Mutations in a minibinder against an Activator of Hsp90 ATPase homologue domain

The target is Activator of Hsp90 ATPase homologue 1/2-like C-terminal domain-containing protein, from Actinomycetota.

Target sequence: MTDQMAGDTLAESTDTTVVVQRSVSQPVKEVWRLLATPAGSEALLGEGGVLGDKGDTWRSSNGTFGVVRSYHPLEQIRFSWHADGDAPKSLVDLHLMKQGDDATVVEIRHEHIPGGWDTDAITQHWEDALDRIADAS

Starting minibinder sequence: SLREYNRLKRLLPRLRRRHKELEALYKKKEAKHKKAVAEGASEKLIKEKLAKVTEADNKAFKVWFKQDRVKARMKELKKEMQ

This is the structural model for those sequences.
Amino acid sequence: MTDQMAGDTLAESTDTTVVVQRSVSQPVKEVWRLLATPAGSEALLGEGGVLGDKGDTWRSSNGTFGVVRSYHPLEQIRFSWHADGDAPKSLVDLHLMKQGDDATVVEIRHEHIPGGWDTDAITQHWEDALDRIADAS
Amino acid sequence: SLREYNRLKRLLPRLRRRHKELEALYKKKEAKHKKAVAEGASEKLIKEKLAKVTEADNKAFKVWFKQDRVKARMKELKKEMQ
């Protein structure tokens, strides 16, 4: 499949998914409150990354950027993600799962990652983001 | 080629229309989820409705993603013809 053209390639492109999780010793409401602040947005997206309303563009200082697609308080944030200005878009879903009254599992699913990308680096990127979120909570 | 470029040029408005249709379906699902939350529905029902919202957004994203690939290919072909 070395030279697929616009028809089949556009309809059938191969992609990968990375999933990371972290248990945070805070209730869902507190984790959400953090994520709703500029500091929490930067912990998630990187320095300079500020989540706005649905439809808003975000951009980190290292050149990653995207568009907010969904913002559902206490439950879920979905956004597109580009590694740099010319990189194809991918999709990131962050959601919160209650773990009793005092803890929350934060899960990040990064989908539609183009084939050939370094998935170990992407995994580490999101694990680092979850570490920052856990440290700030 | 010019033939492929013109085919993609005709495809793009259809993808834009499909994307708008999927966004409208997404908004309808989102409104149902928001209503269930506001009414204090069970956790199970709220999660089920959120899953439907997420599924609808996945479909819209795929078409939005395809538009970019079509645009990129058209730009590539235009350079080759110059």

All structures and binding outcomes here are computed predictions, and none comes from a laboratory measurement.

Problem: Glu30, in the binder's first helix, forms a salt bridge with target Lys54 and a hydrogen bond with target His72. What does Glu30Lys do?

Solution: Predicted affinity decreases sharply, and the starting design remains the parent sequence. The mutant cannot be placed reliably on the target. A likely reason is that the charge reversal turns attraction to Lys54 into repulsion and removes a hydrogen bond acceptor for His72.

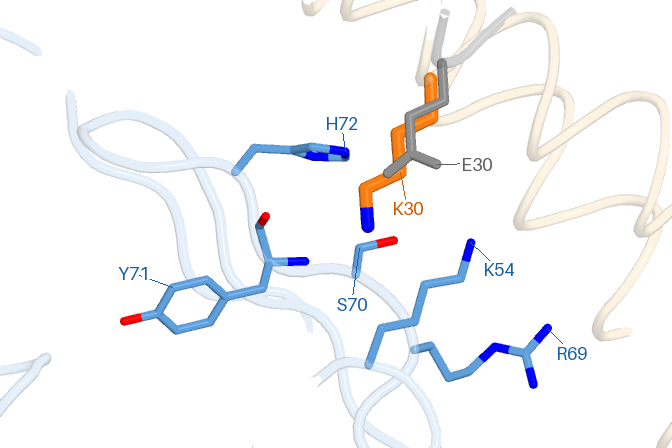
Glu30Lys laid onto the parent's pose, with the old side chain in gray, the new one in orange, and target residues including Lys54 and His72 in blue. Here and below, any dashes link polar atoms that lie close in one sampled model; the text goes by what most predictions agree on, which may be fewer bonds.

Problem: Glu30Thr replaces the same partner of target Lys54 and His72 with a small, neutral side chain. How does it rank?

Solution: It ranks far lower and is set aside. Again no dependable binding arrangement emerges. Threonine is uncharged, so repulsion alone cannot explain both mutants, and the missing carboxylate probably matters.

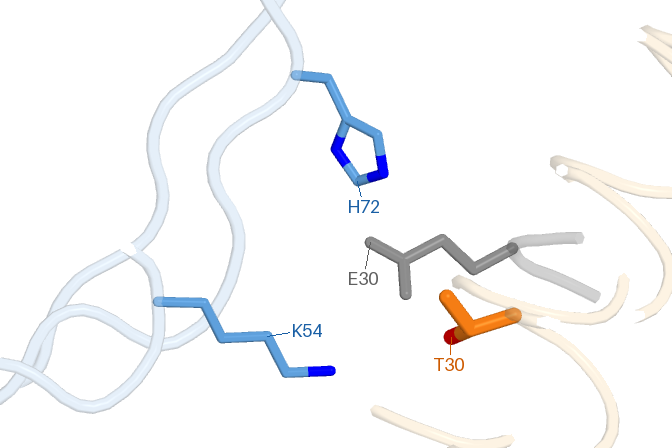
Glu30Thr, with target Lys54 and His72.

Problem: Phe65, in the binder's second helix, rests against target Lys89. What follows from Phe65Leu?

Solution: Predicted affinity increases greatly, and this mutant becomes the parent sequence. Leu65 lies against target His112. Binder Tyr26 gains a hydrogen bond to target Lys54 and binder Arg69 a salt bridge to target Asp15, while binder Trp64 loses touch with target Val67. The smaller hydrophobic side chain may let the helix settle more comfortably.

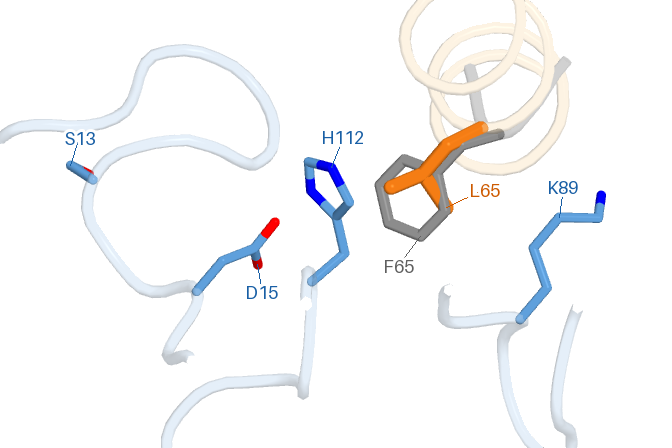
Phe65Leu, with target Ser13, Asp15, Lys89 and His112.

Problem: Glu30Asp shortens the binder side chain that reaches target Lys54 and His72 by one carbon. What is the effect?

Solution: The mutant ranks higher, making Glu30Asp/Phe65Leu the parent sequence. Asp30 keeps the hydrogen bond to His72 but gives up the salt bridge to Lys54, which pairs with binder Glu23 instead. Binder Asp57 also nestles against target Arg69, and binder Trp64 regains target Val67. Position 30 seems to need an acid near His72 more than a direct bridge to Lys54.

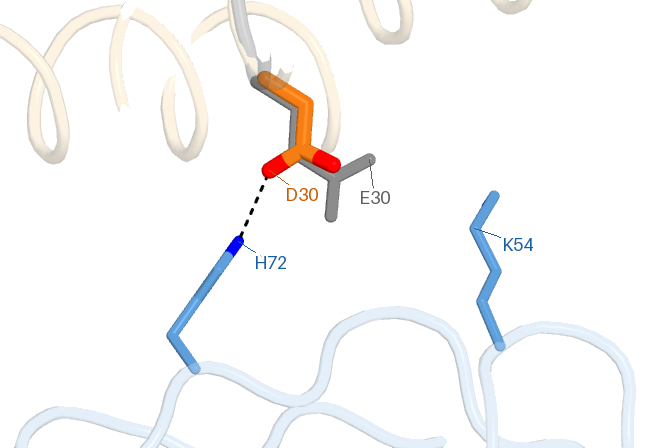
Glu30Asp, with target Lys54 and His72.

Problem: Lys66, in the binder's second helix, has no lasting contact with the target. How does Lys66His fare?

Solution: Predicted affinity is essentially unchanged, so Lys66 stays. His66 hydrogen bonds to target Asp8 and touches target Leu10 and Ala11, while binder Leu8 and Arg14 meet target Leu10 and Met5, respectively. This N-terminal stretch of the target may be too flexible for such contacts to add much.

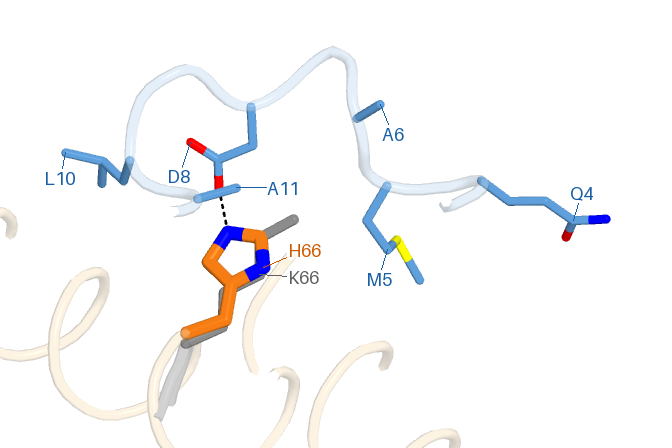
Lys66His, with target residues including Met5, Asp8, Leu10 and Ala11.

Problem: Phe61, in the binder's second helix, sits among target Arg69, Lys89, Ser90, Leu91 and His112. What happens with Phe61Glu?

Solution: There is a large decrease in predicted affinity, and Phe61 is retained. The mutant's position on the target is uncertain. Although Arg69 and Lys89 are positive, this site probably calls for a broad nonpolar surface, and burying a charge beside Leu91 would be costly.

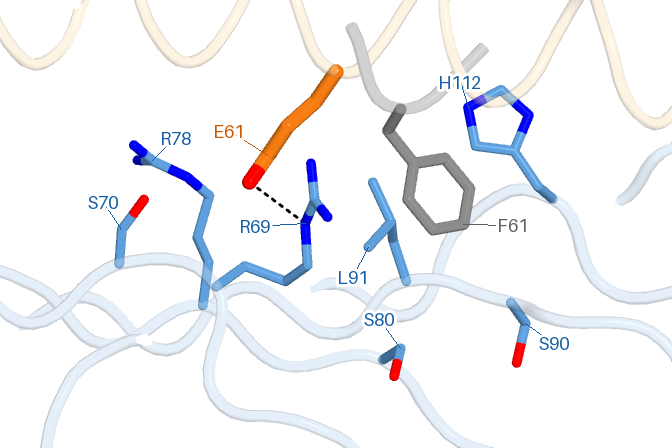
Phe61Glu, with target residues including Arg69, Ser90, Leu91 and His112.

Problem: Leu50, in the binder's second helix, fits against target His72, Glu75 and Gln76. Where does Leu50Phe rank?

Solution: Far lower than the parent sequence, which keeps its leucine. Phe50 still touches Glu75 and Gln76 but loses His72, and the hydrogen bond from binder Tyr26 to target Ser70 disappears. The rigid ring is probably too bulky here and disturbs the neighbouring interface.

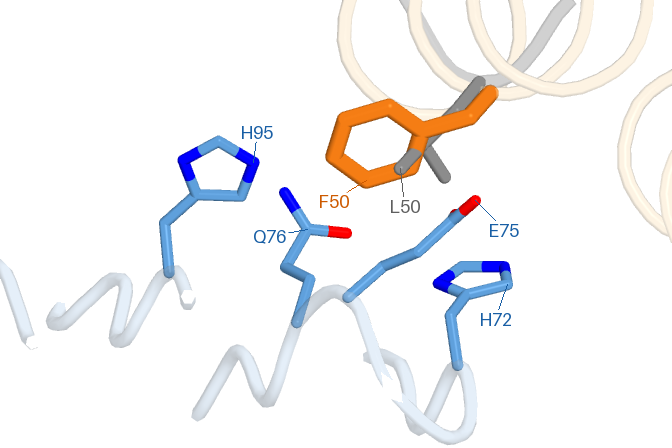
Leu50Phe, with target His72, Glu75, Gln76 and His95.

Problem: Phe61Val puts a small hydrophobic group in place of the binder ring that contacts target Arg69, Lys89, Ser90, Leu91 and His112. How does predicted affinity respond?

Solution: It decreases steeply, and the mutation is dropped. Val61 reaches only Arg69 and Leu91. Binder Glu23 and Tyr26 lose their contacts with target Lys54, and Tyr26 its hydrogen bond to target Ser70, although binder Arg69 gains one to the backbone of target His112. Taken with Phe61Glu, this suggests that the position needs size as well as hydrophobicity.

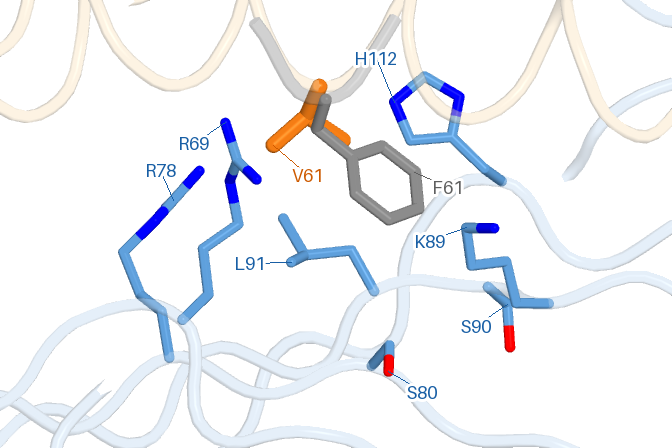
Phe61Val, with target residues including Arg69, Lys89, Leu91 and His112.

Problem: Trp64, in the binder's second helix, covers target Val67, Arg69, Ser80 and Lys89. What does Trp64Glu do?

Solution: Predicted affinity increases, and the parent sequence is now Glu30Asp/Trp64Glu/Phe65Leu. Glu64 forms salt bridges with target Arg69 and Lys89. Those residues lose their bridges to binder Glu23 and Asp68, respectively, and binder Arg69 parts from target Asp15. An acid placed between the basic side chains appears to suit this patch better than a large ring, even at the expense of other charge pairs.

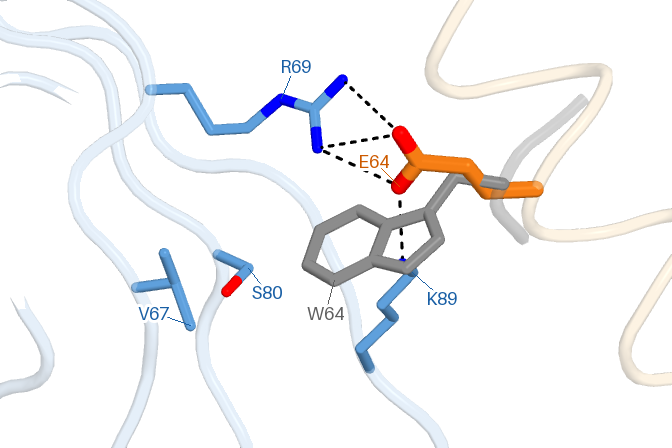
Trp64Glu, with target Val67, Arg69, Ser80 and Lys89.

Problem: Leu50Asn swaps the binder leucine beside target His72, Glu75 and Gln76 for a polar residue of similar size. How does it compare?

Solution: The two rank about equally, and Leu50 stays. Asn50 hydrogen bonds to His72 and Gln76 and lies against Glu75, while binder Val53 also meets His72. Since leucine and asparagine are both accepted and phenylalanine is not, size seems to matter more here than polarity.

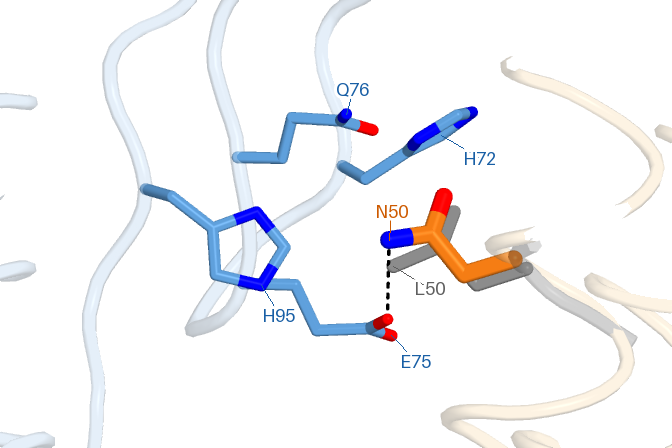
Leu50Asn, with target His72, Glu75, Gln76 and His95.

Problem: Binder Lys66 still has no regular partner on the target. What does Lys66His do now that the parent sequence carries Glu64?

Solution: Predicted affinity holds level, and the mutation is not adopted. His66 again hydrogen bonds to target Asp8 and touches target Leu10 and Ala11, while binder Leu8 and Val70 also reach Leu10. A similar result in both backgrounds suggests that these loop contacts contribute little.

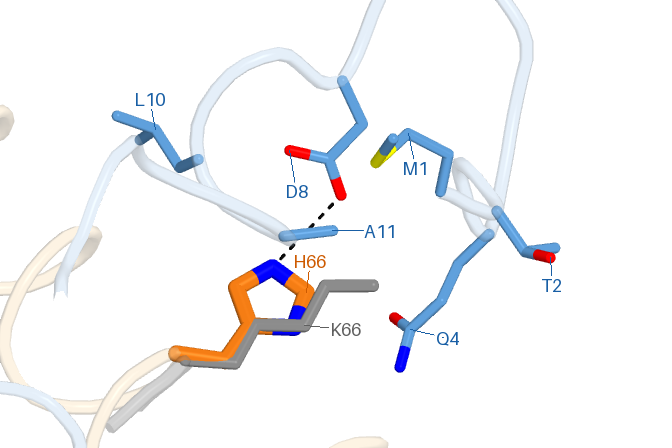
Lys66His, with target residues including Asp8, Leu10 and Ala11.

Problem: Leu11, in the binder's first helix, does not consistently touch the target. What comes of Leu11Ile?

Solution: The mutant ranks alongside the parent sequence, which is kept. Ile11 finds no stable partner either, so moving the branch point of the side chain presumably leaves the interface alone.

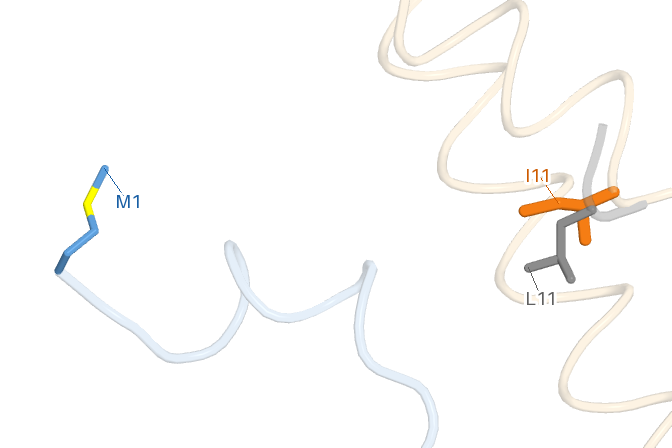
Leu11Ile, with target Met1.

Problem: Leu11Tyr places a longer, aromatic side chain at the same unengaged binder position. What is the result?

Solution: No clear change in predicted affinity follows, and Leu11 remains. Tyr11 reaches target Ala6, and binder Val70 contacts target Leu10. Both partners lie near the target's N-terminus, where the cost of ordering a mobile chain may cancel the added packing.

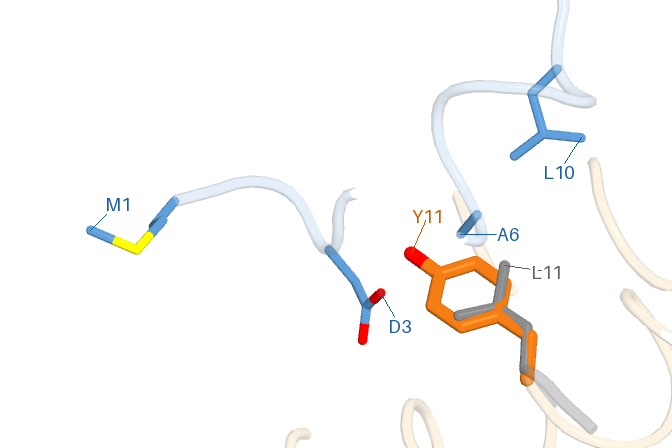
Leu11Tyr, with target Met1, Asp3, Ala6 and Leu10.

Problem: Arg73, late in the binder's second helix, leans on target Leu10. How does Arg73Tyr rank?

Solution: About the same, so the parent sequence stands. Tyr73 makes no persistent contact with the target, which suggests that the arginine's contact with Leu10 is dispensable.

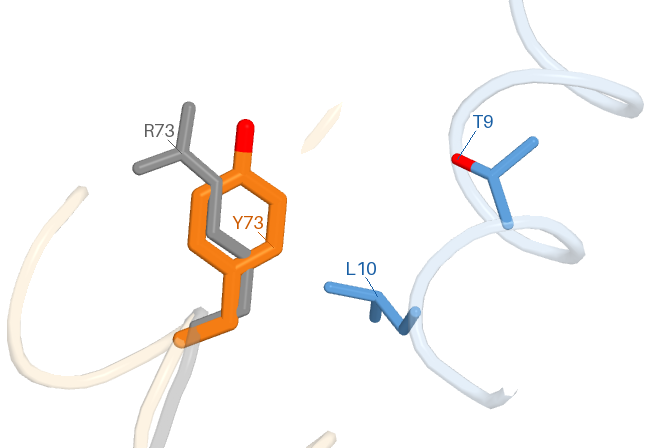
Arg73Tyr, with target Thr9 and Leu10.

Problem: Leu8, in the binder's first helix, lacks a stable target contact in the parent sequence. What happens with Leu8Gln?

Solution: Predicted affinity stays about where it is, and the mutation is not carried forward. Gln8 does not engage the target either, which probably explains why polar and nonpolar side chains do equally well.

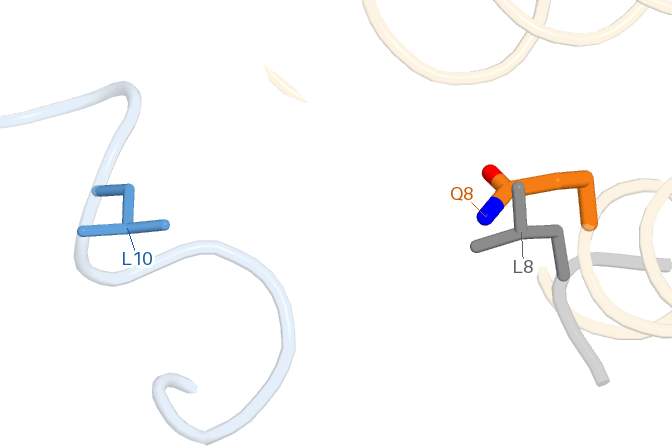
Leu8Gln, with target Leu10.

Problem: Arg7, in the binder's first helix, forms a salt bridge with target Asp8. What is the effect of Arg7Tyr?

Solution: The ranking is much the same, and Arg7 is kept. Tyr7 exchanges the salt bridge for contact with target Thr2 and Ala6, and binder Val70 meets target Leu10. The trade may be even, or neither set of contacts may count for much.

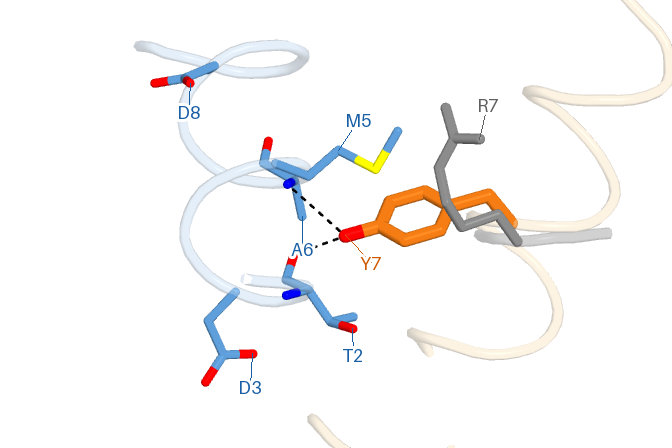
Arg7Tyr, with target residues including Thr2, Ala6 and Asp8.

Problem: Leu11Lys introduces a positive charge where the binder's leucine has no regular target partner. How does it fare?

Solution: It is roughly level with the parent sequence and does not replace it. Lys11 forms no lasting contact. With isoleucine, tyrosine and lysine all tolerated, position 11 appears to have little bearing on predicted affinity.

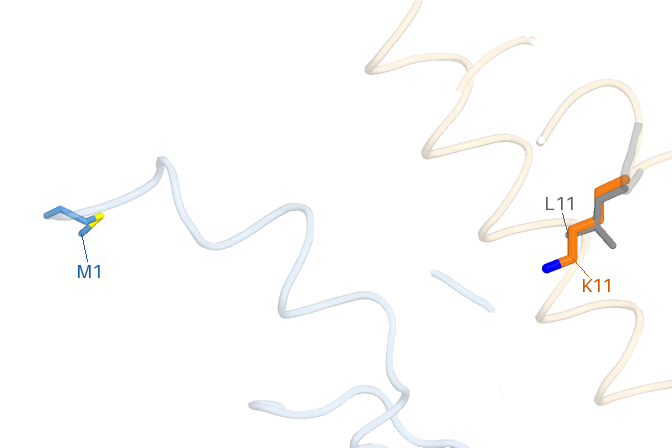
Leu11Lys, with target Met1.

The best design overall is Glu30Asp/Trp64Glu/Phe65Leu. It ranks far higher than the starting sequence, and its interface is predicted with confidence.

Final sequence: SLREYNRLKRLLPRLRRRHKELEALYKKKDAKHKKAVAEGASEKLIKEKLAKVTEADNKAFKVELKQDRVKARMKELKKEMQ

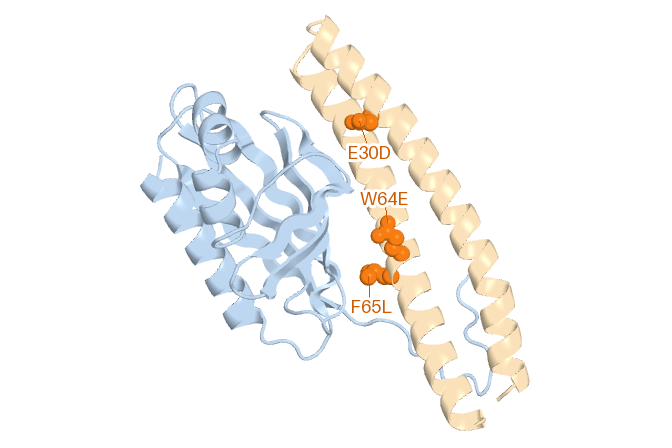
The whole final complex, with the target in pale blue, the binder in pale orange, and the side chains of Glu30Asp/Trp64Glu/Phe65Leu as orange spheres.

The predictions favor a binder that covers the target's strands with a large hydrophobic side chain flanked by acids. On the second helix, Phe61 spans the patch around target Leu91 and His112. To one side, binder Asp57 pairs with target Arg69 and Arg78, and to the other, binder Glu64 pairs with target Arg69 and Lys89. Binder position 65, which touches target Lys89 and His112 in the final model, does much better with leucine than phenylalanine. Position 50 suits a medium-sized residue, either leucine or asparagine. On the first helix, position 30 calls for an acid facing target His72, preferably aspartate. Binder Tyr26, His33, Thr54 and Asn58 add hydrogen bonds to target Ser70, Glu75, Gln76 and Arg78, respectively, though their importance, like that of Asp57, is untested by mutation.

The predictions argue against lysine or threonine at binder position 30, a bulky ring at 50, and a small or acidic residue at 61. They are indifferent to the mutations tried at binder positions 7, 8, 11, 66 and 73, where extra contacts with the target's N-terminal stretch, when they form, bring no clear gain in predicted affinity.